Side-chain changes in an antibody against a corrinoid protein domain

A lone tyrosine stands among the methionines and leucines of a mostly helical patch on the B12-binding N-terminal domain of the methanol-corrinoid protein from Methanosarcina barkeri. This patch was the target of an antibody Fv.

Target sequence: AEELYPKDELIYPIAKAIFEGEEDDVVEGLQAAIEAGKDPIDLIDDALMVGMGVVIRLYDEGVIFLPNVMMSADAMLEGIEYCKENSGATPKTKG

Starting antibody: VH: QVQLVQSGAEVKKPGASVKVSCKAFGYTSTFDNIHWVRQAPGQGLEWVGWIFLNIDYTNYAQKFQGRVTMTRDTSISTAYMELSRLRSDDTAVYYCARLNDRGLAFDIWGQGTMVTVSS VL: DIQMTQSPSSVSASVGDRVTIACRASESVNGYLNWYQQRPGKAPQLLIYAADVLESGVPSRFSGSGSGTDFTLTINSLQPEDFATYYCQQIYGIRLTFGGGTKLEIK

Structure prediction before any mutation:
Amino acid sequence: AEELYPKDELIYPIAKAIFEGEEDDVVEGLQAAIEAGKDPIDLIDDALMVGMGVVIRLYDEGVIFLPNVMMSADAMLEGIEYCKENSGATPKTKG
Amino acid sequence: QVQLVQSGAEVKKPGASVKVSCKAFGYTSTFDNIHWVRQAPGQGLEWVGWIFLNIDYTNYAQKFQGRVTMTRDTSISTAYMELSRLRSDDTAVYYCARLNDRGLAFDIWGQGTMVTVSS
Amino acid sequence: DIQMTQSPSSVSASVGDRVTIACRASESVNGYLNWYQQRPGKAPQLLIYAADVLESGVPSRFSGSGSGTDFTLTINSLQPEDFATYYCQQIYGIRLTFGGGTKLEIK
């Protein structure tokens, strides 16, 4: 599972927190990445969706189950809201 | 208060397709999941599949694989279920429902859409 | 897929009675088991989630119990509005499944 995460020092903790379903850790990681200069809207695709992609892959492979997926989805949604609230940035067209 | 409103009843012939819509009201942010459940007249509940709206992910019951397609249009908070190559035993009420992420249960259901497949 | 077997398929009871409905899973669902009530002509409504937690607004005469593979819905002091069909549902597996339903008829 760990080998599926991005290796970026700012992105990896966020993706890991998504997998773990740890909402507070997601927000913490996003805050750190934003303070380090990452664009909050870019983090939606670069960190949150990447992390959720790992979760979905493992779910399809039967490694994790629906309760795990839903915990990760909740953490992802919290992270998305955090990114939007901390953004004056150009809107992205992805849903 | 979140509400799911479905499209109206459909009458179809065998071999046709049907597309049912499910529109969400009362959401203040990202519209996140929709499950579809059907119920043939006098029969029990049967899960058809689900769509995870944020990443356009779907998972279908084995029985429907290859005949069902679930899609979404997040700009209007609407999910769709399309069932193709209809047969008479597809006659049922089709419900959409939201899975509550805290309780992991269907806490909100649409009113149902009757699909009748007859010659 | 995880099969859910409900029993009985129907039960006839009087107002004030205690009714018990059983639900068995073909493999462990780790307590991820829900109960729904469906009145004629209406969509199902959530009663109990996580095996034993009452949904908001559900009367305390409803209770759930069980773990692993064996689960029970109990209605104490049956009321006329409890006339309905009851379904269990597992939400642990990759694909969700419902029990066959139990129709509760009030004498």

All structures and outcomes were computed, with nothing measured in a lab. Antibody residues are marked HC (heavy chain) or LC (light chain), and unmarked residues belong to the target. Numbering is sequential along each chain.

1. The first variant combined HC D101K with LC Y92W/I94L/L96F. HC Asp101 had sat near the like-charged Asp74, while the LC residues touched Phe65, Tyr59 and Leu66, respectively. The predicted effect on binding, relative to the start, was unfavorable. No reliable pose emerged, so any benefit from placing lysine opposite Asp74 could not be judged.

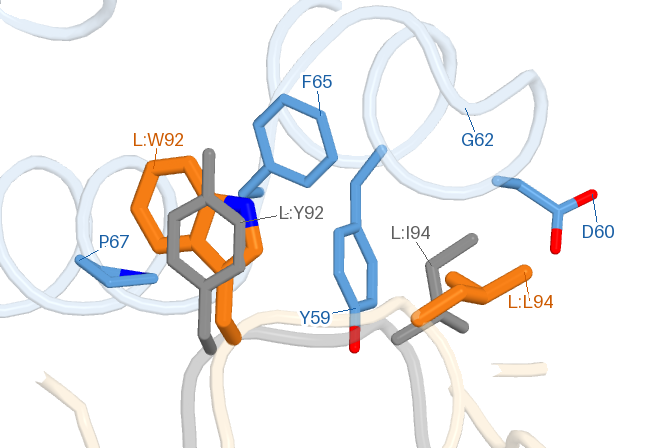
LC I94L/Y92W near Tyr59, Phe65 and Pro67, with old side chains gray, new ones orange and target residues blue. Throughout, dashed lines are the polar contacts of just the one model drawn; the discussion ignores those that don't recur across predictions.

2. HC N33W/W50V/Y57F replaced an asparagine grazing Met70, a tryptophan against Leu66 and Met70, and a tyrosine that met Ile56 and Tyr59 and hydrogen-bonded to Asp60. The modelled interaction was severely undermined. The antibody could not be placed with confidence, though losing both a broad ring and a bonding hydroxyl may have contributed.

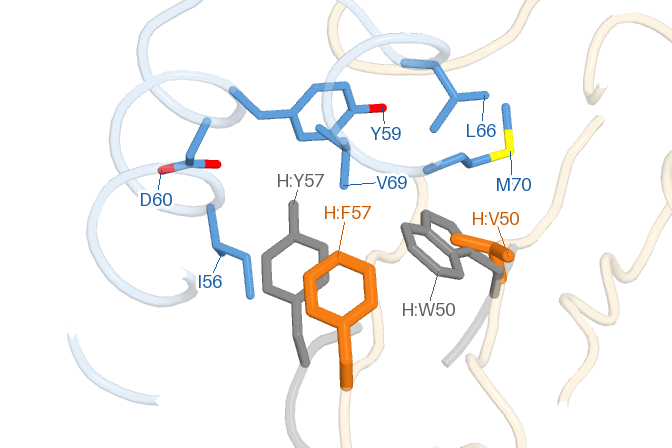
HC Y57F/W50V with Ile56, Tyr59, Asp60, Leu66 and Met70.

3. HC T30F/L99M and LC Y32I/I94F altered residues that brushed Leu77 and rested on Met70, Pro67 and Tyr59, respectively. This variant was predicted to engage the target far less tightly than the running best, still the starting antibody. Its pose was too uncertain to show why.

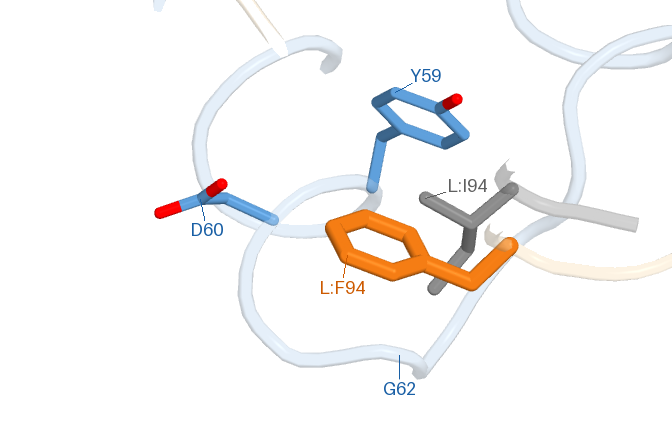
LC I94F with Tyr59, Asp60 and Gly62.

4. HC W50L/Y57F and LC Y92W changed the aromatic residues facing Leu66 and Met70, Asp60, and Phe65. In silico, this looked like a downgrade. LC Trp92 added Pro67, but HC Leu50 hardly reached Leu66 and HC Phe57 could not hydrogen-bond to Asp60. Those losses plausibly outweighed the gains.

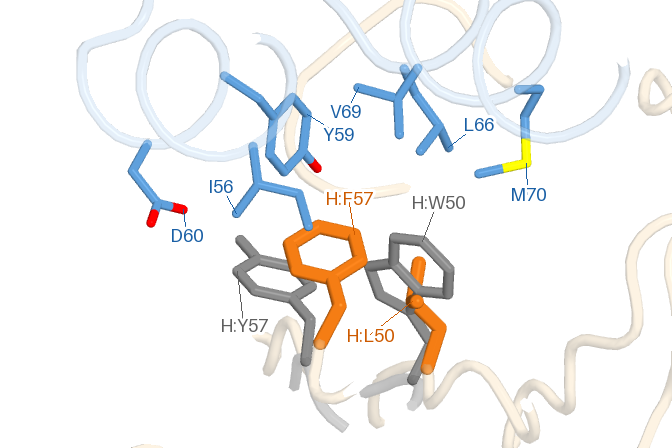
HC Y57F/W50L with Ile56, Tyr59, Asp60, Leu66 and Met70.

5. LC Y92A alone removed a ring lying against Phe65. It was computed to be favorable for binding and was carried forward. Alanine still touched Phe65, now joined by LC Tyr32, and contacts shifted as far away as Met76 and Leu77. The smaller side chain may have let the antibody settle differently.

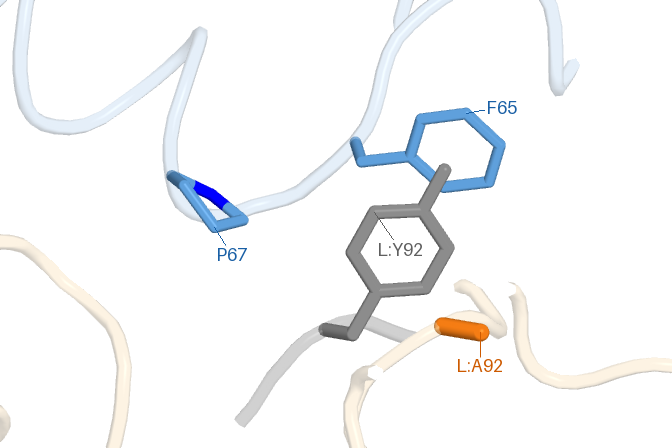
LC Y92A with Phe65 and Pro67.

6. HC W50F/F52M/N54H came with LC I94Q. The old HC residues spanned the hydrophobic patch from Met52 to Leu77, and LC Ile94 held Tyr59. The computed verdict on binding was probably unfavorable. LC Gln94 added hydrogen bonds to the target backbone, but position HC 52 traded Met52, Ile56 and Ala73 for Val69, perhaps a poor exchange.

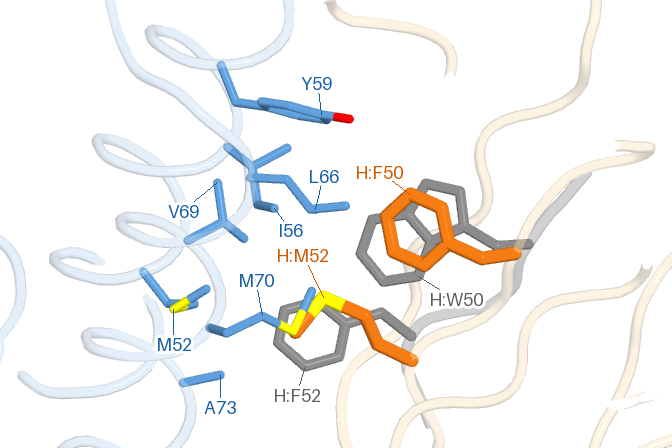
HC F52M/W50F with Met52, Ile56, Val69, Met70 and Ala73.

7. LC G93S/I94K/L96V changed a glycine skimming Tyr59, the isoleucine holding it, and a leucine against Leu66. The predicted interaction was reinforced, making this the running best. LC Lys94 lay along Tyr59 and Asp60, LC Ser93 only skimmed Tyr59, and LC Val96 made no lasting contact. Lysine's long stem and positive tip may suit a ring beside an acid, although that change was not isolated.

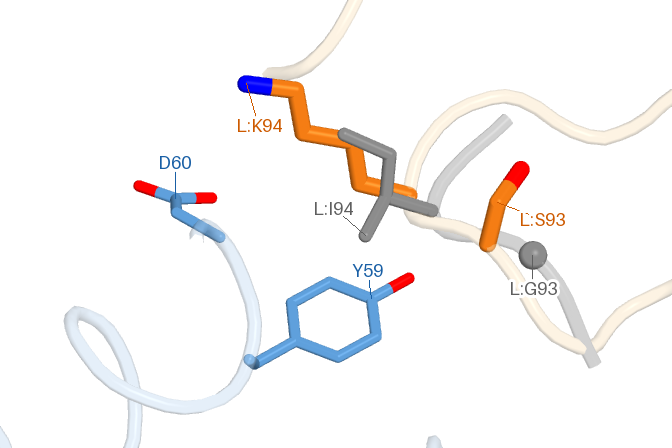
LC I94K/G93S with Tyr59 and Asp60.

8. HC F31N/L53P replaced residues without stable target contacts, while LC I91T replaced one touching Leu66. The variant was expected to bind far less tightly than the running best. The new HC residues stayed off the target, and LC Thr91 just grazed Leu66. These contacts did not explain so large a drop, which might reflect altered loop shape.

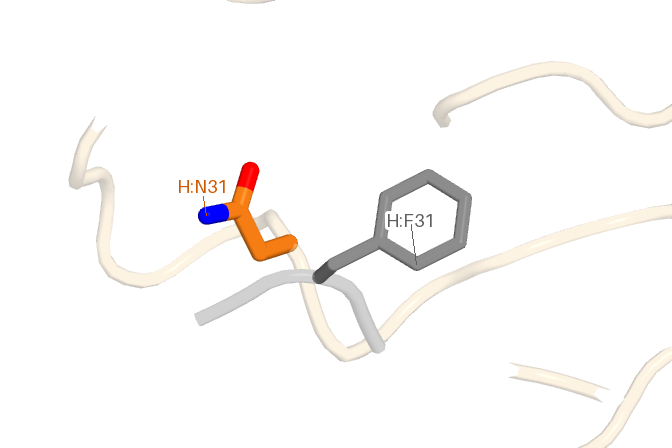
HC F31N, with no target residue close enough to draw.

9. HC D32Y/F52L/N54I was paired with LC I91T. HC Asp32 had no steady partner, HC Phe52 touched Ala73, HC Asn54 touched Leu77, and LC Ile91 touched Leu66. The prediction pointed to an upgrade, and all the changes were kept. HC Tyr32 reached Leu77 and HC Ile54 covered Met76, Leu77 and Ile80, while HC Leu52 and LC Thr91 made only glancing contacts. Together, the changes probably matched this greasy helix better.

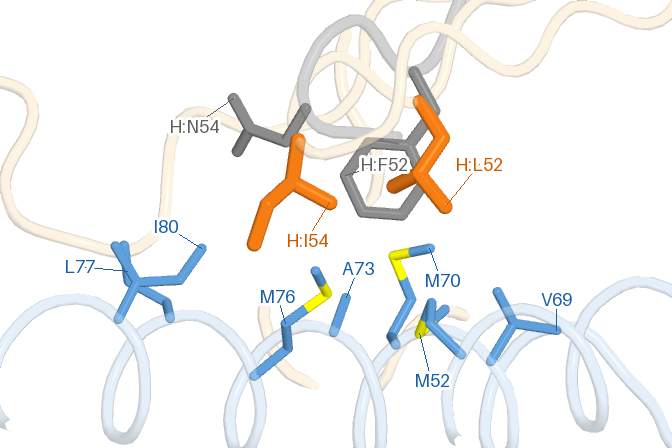
HC N54I/F52L with Ala73, Met76, Leu77 and Ile80.

10. HC D101N/R102K and LC N30G changed an aspartate by then lacking steady contact, an arginine brushing Pro67 and an asparagine brushing Phe65. The set was predicted to favor binding and became the running best. HC Asn101 hydrogen-bonded to the Met70 backbone and lay against Asp74, while the other new residues held no contact. HC Trp50 also gained a hydrogen bond to Tyr59. Removing a negative charge near Asp74 may have allowed a closer approach.

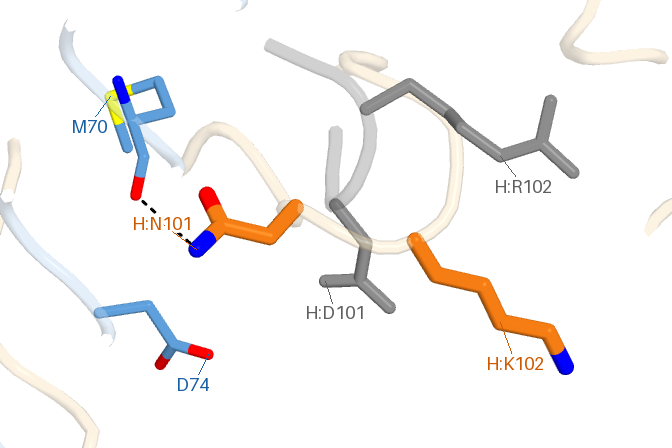
HC D101N/R102K with Met70 and Asp74.

11. In HC S29F/F31N/N33G with LC V53T, the replaced residues touching the target were HC Asn33, on Met70, and HC Ser29, faintly on Leu77. The modelled effect on binding was neutral, and the variant was not kept. HC Asn31 reached Leu77 while HC Gly33 largely released Met70, so gains and losses may have cancelled.

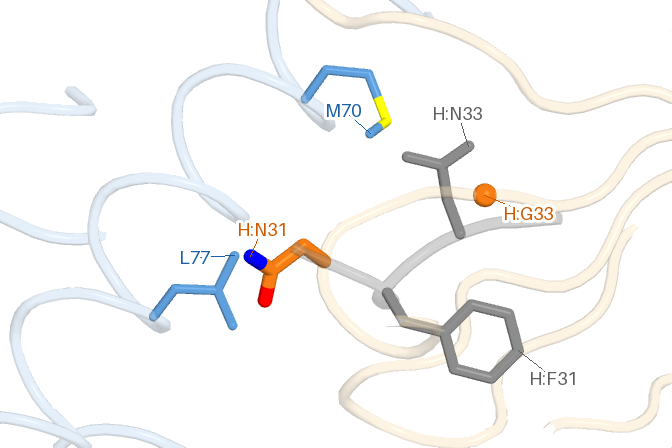
HC F31N/N33G with Met70 and Leu77.

12. HC Y57H and LC S93I/K94E replaced the tyrosine and lysine holding Tyr59 and Asp60, and a serine whose backbone bonded to that of Leu66. The computed interaction was undermined. HC His57 kept the Asp60 hydrogen bond but lost Tyr59, LC Ile93 met Phe65 without the backbone bond, and LC Glu94 scarcely touched the target. Repulsion from Asp60 was one likely factor.

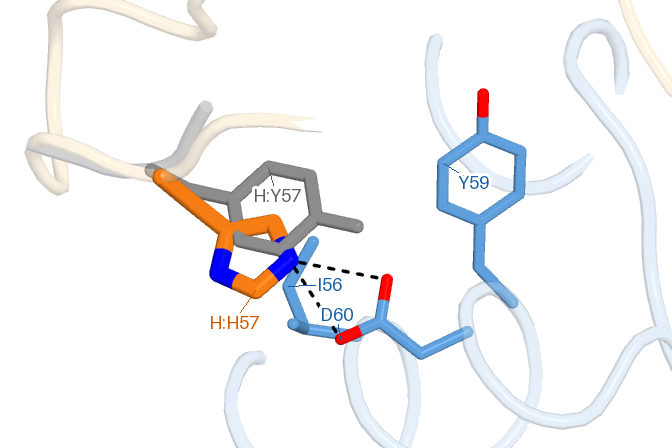
HC Y57H with Ile56, Tyr59 and Asp60.

13. HC F31N alone replaced a phenylalanine with no consistent target contact. This antibody was predicted to engage less tightly than the running best. The asparagine hydrogen-bonded to Asp74 and the Met70 backbone, but HC Trp50 lost its Tyr59 bond and Val69 contact, and HC Leu52 lost Ala73. New bonds at the edge seemingly came at the center's expense, a cost that accompanying changes may have masked in variant 11.

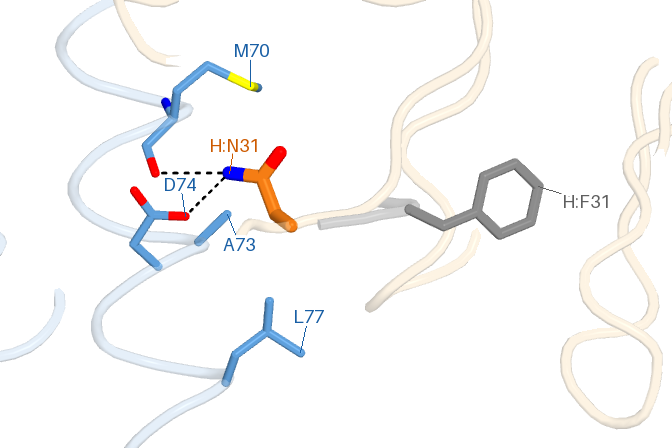
HC F31N with Met70, Ala73, Asp74 and Leu77, the old antibody laid onto the new pose.

14. HC N33S and LC E55Q/A92G changed an asparagine against Met70, a glutamate without lasting contact, and an alanine skimming Phe65, Leu66 and Pro67. In silico it looked like a wash, and the running best stayed. HC Ser33 and LC Gly92 touched the target only lightly, suggesting that both positions tolerate small residues.

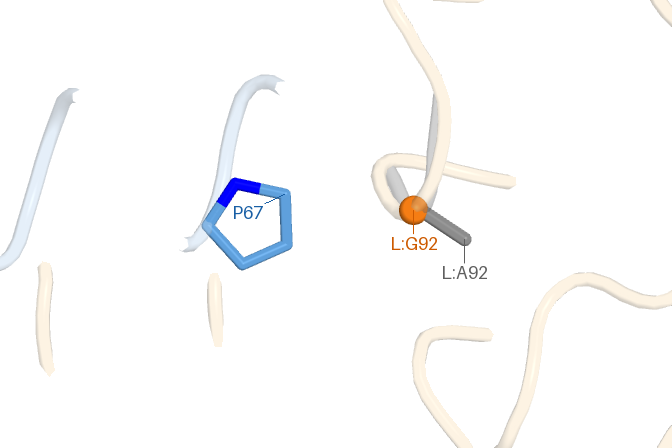
LC A92G with Pro67.

15. HC L53P by itself replaced a leucine that had no steady target partner. It was predicted to be slightly unfavorable for binding. Proline had no partner either, but neighboring HC Ile54 and HC Ile55 lost Ala73 and Met52, respectively. Its rigid backbone may have nudged the loop out of place.

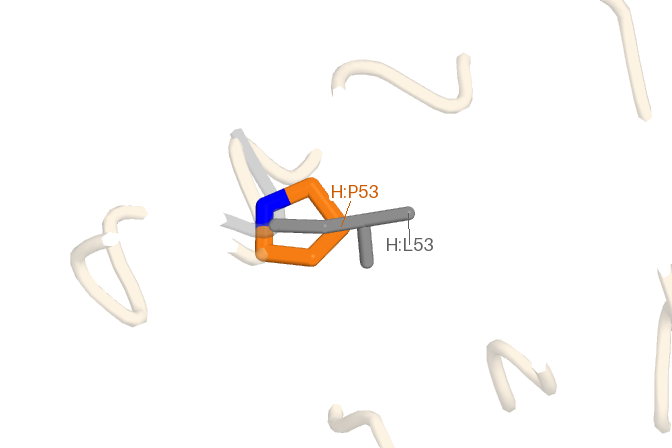
HC L53P, with no target residue near enough to show.

16. HC L104V and LC Y32M/T91W altered a leucine on Leu66 and Pro67, a tyrosine on Pro67, and a threonine grazing both. The predicted effect on binding was unfavorable. HC Val104 kept only Pro67, which LC Trp91 also met, and LC Met32 moved to Phe65. HC Trp50 lost Tyr59 and Val69, suggesting that redistributing bulk here disturbed the central fit.

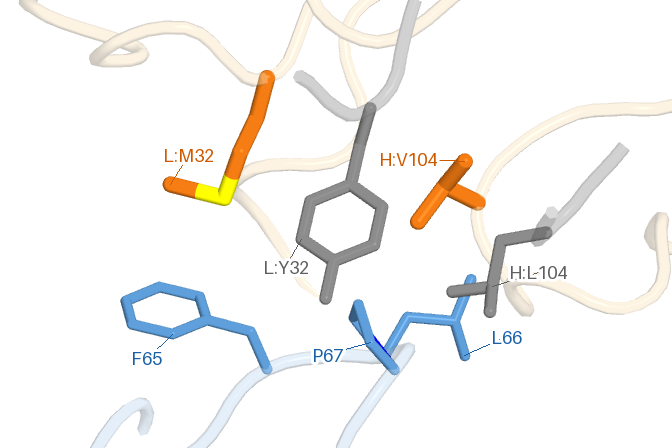
HC L104V and LC Y32M with Phe65, Leu66 and Pro67.

17. LC A92Y restored the original tyrosine where alanine lightly touched Phe65, Leu66 and Pro67. The modelled interaction was weakened. The tyrosine pressed on Phe65 and Pro67 and made a backbone bond with Leu66, and LC Lys94 gained a salt bridge to Asp60. However, HC Trp50 and HC Leu52 lost the same contacts as in variant 13, so the ring probably shifted how the antibody sat.

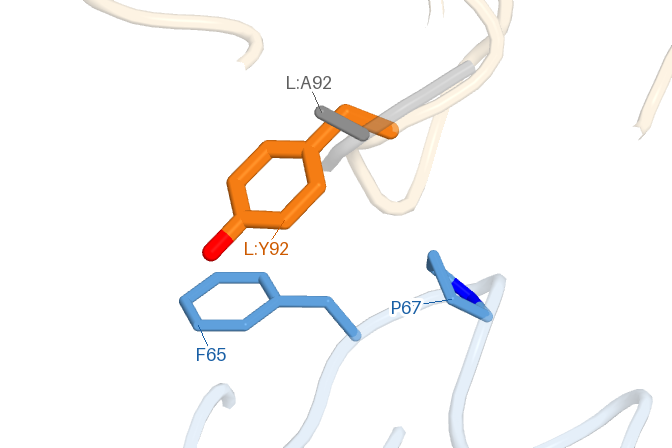
LC A92Y with Phe65 and Pro67.

The best design overall was variant 10, carrying HC D32Y/F52L/N54I/D101N/R102K and LC N30G/I91T/Y92A/G93S/I94K/L96V. It was predicted to be far better than the start, with a confidently modelled interface.

Final antibody: VH: QVQLVQSGAEVKKPGASVKVSCKAFGYTSTFYNIHWVRQAPGQGLEWVGWILLIIDYTNYAQKFQGRVTMTRDTSISTAYMELSRLRSDDTAVYYCARLNNKGLAFDIWGQGTMVTVSS VL: DIQMTQSPSSVSASVGDRVTIACRASESVGGYLNWYQQRPGKAPQLLIYAADVLESGVPSRFSGSGSGTDFTLTINSLQPEDFATYYCQQTASKRVTFGGGTKLEIK

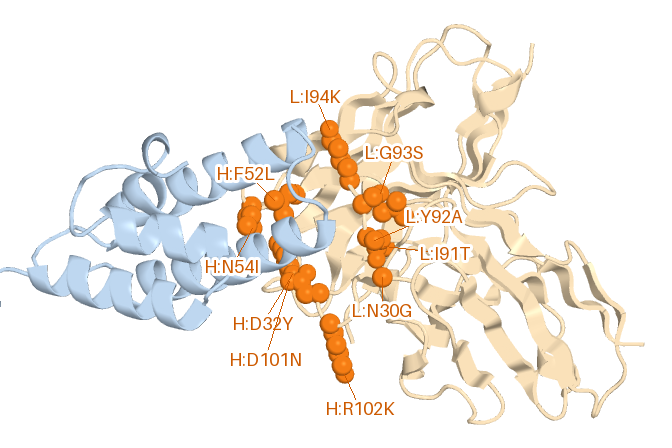
The final complex, with the target pale blue, the antibody pale orange and side chains that differ from the start as orange spheres.

The predictions favored an aromatic core: HC Trp50 across Tyr59, Leu66, Val69 and Met70, and HC Tyr57 on Ile56 and Tyr59 with a hydrogen bond to Asp60. Every variant replacing either appeared to fare worse, though neither was changed alone. Around them, the favored design covered the nonpolar helical surface with HC Tyr32, HC Leu52, HC Ile54, HC Ile55 and HC Leu99, and held Pro67 with HC Leu104 and LC Tyr32.

Near the acids, the preferred combinations placed a neutral amide at HC 101 beside Asp74 and a lysine at LC 94 beside Asp60. The clearest single preference was for a small residue at LC 92, tested in both directions. The predictions argued against a large ring there, proline at HC 53, asparagine alone at HC 31 and, less directly, negative charges facing the target's aspartates. Extra contacts at the rim were not favored when they came with a looser fit at the center.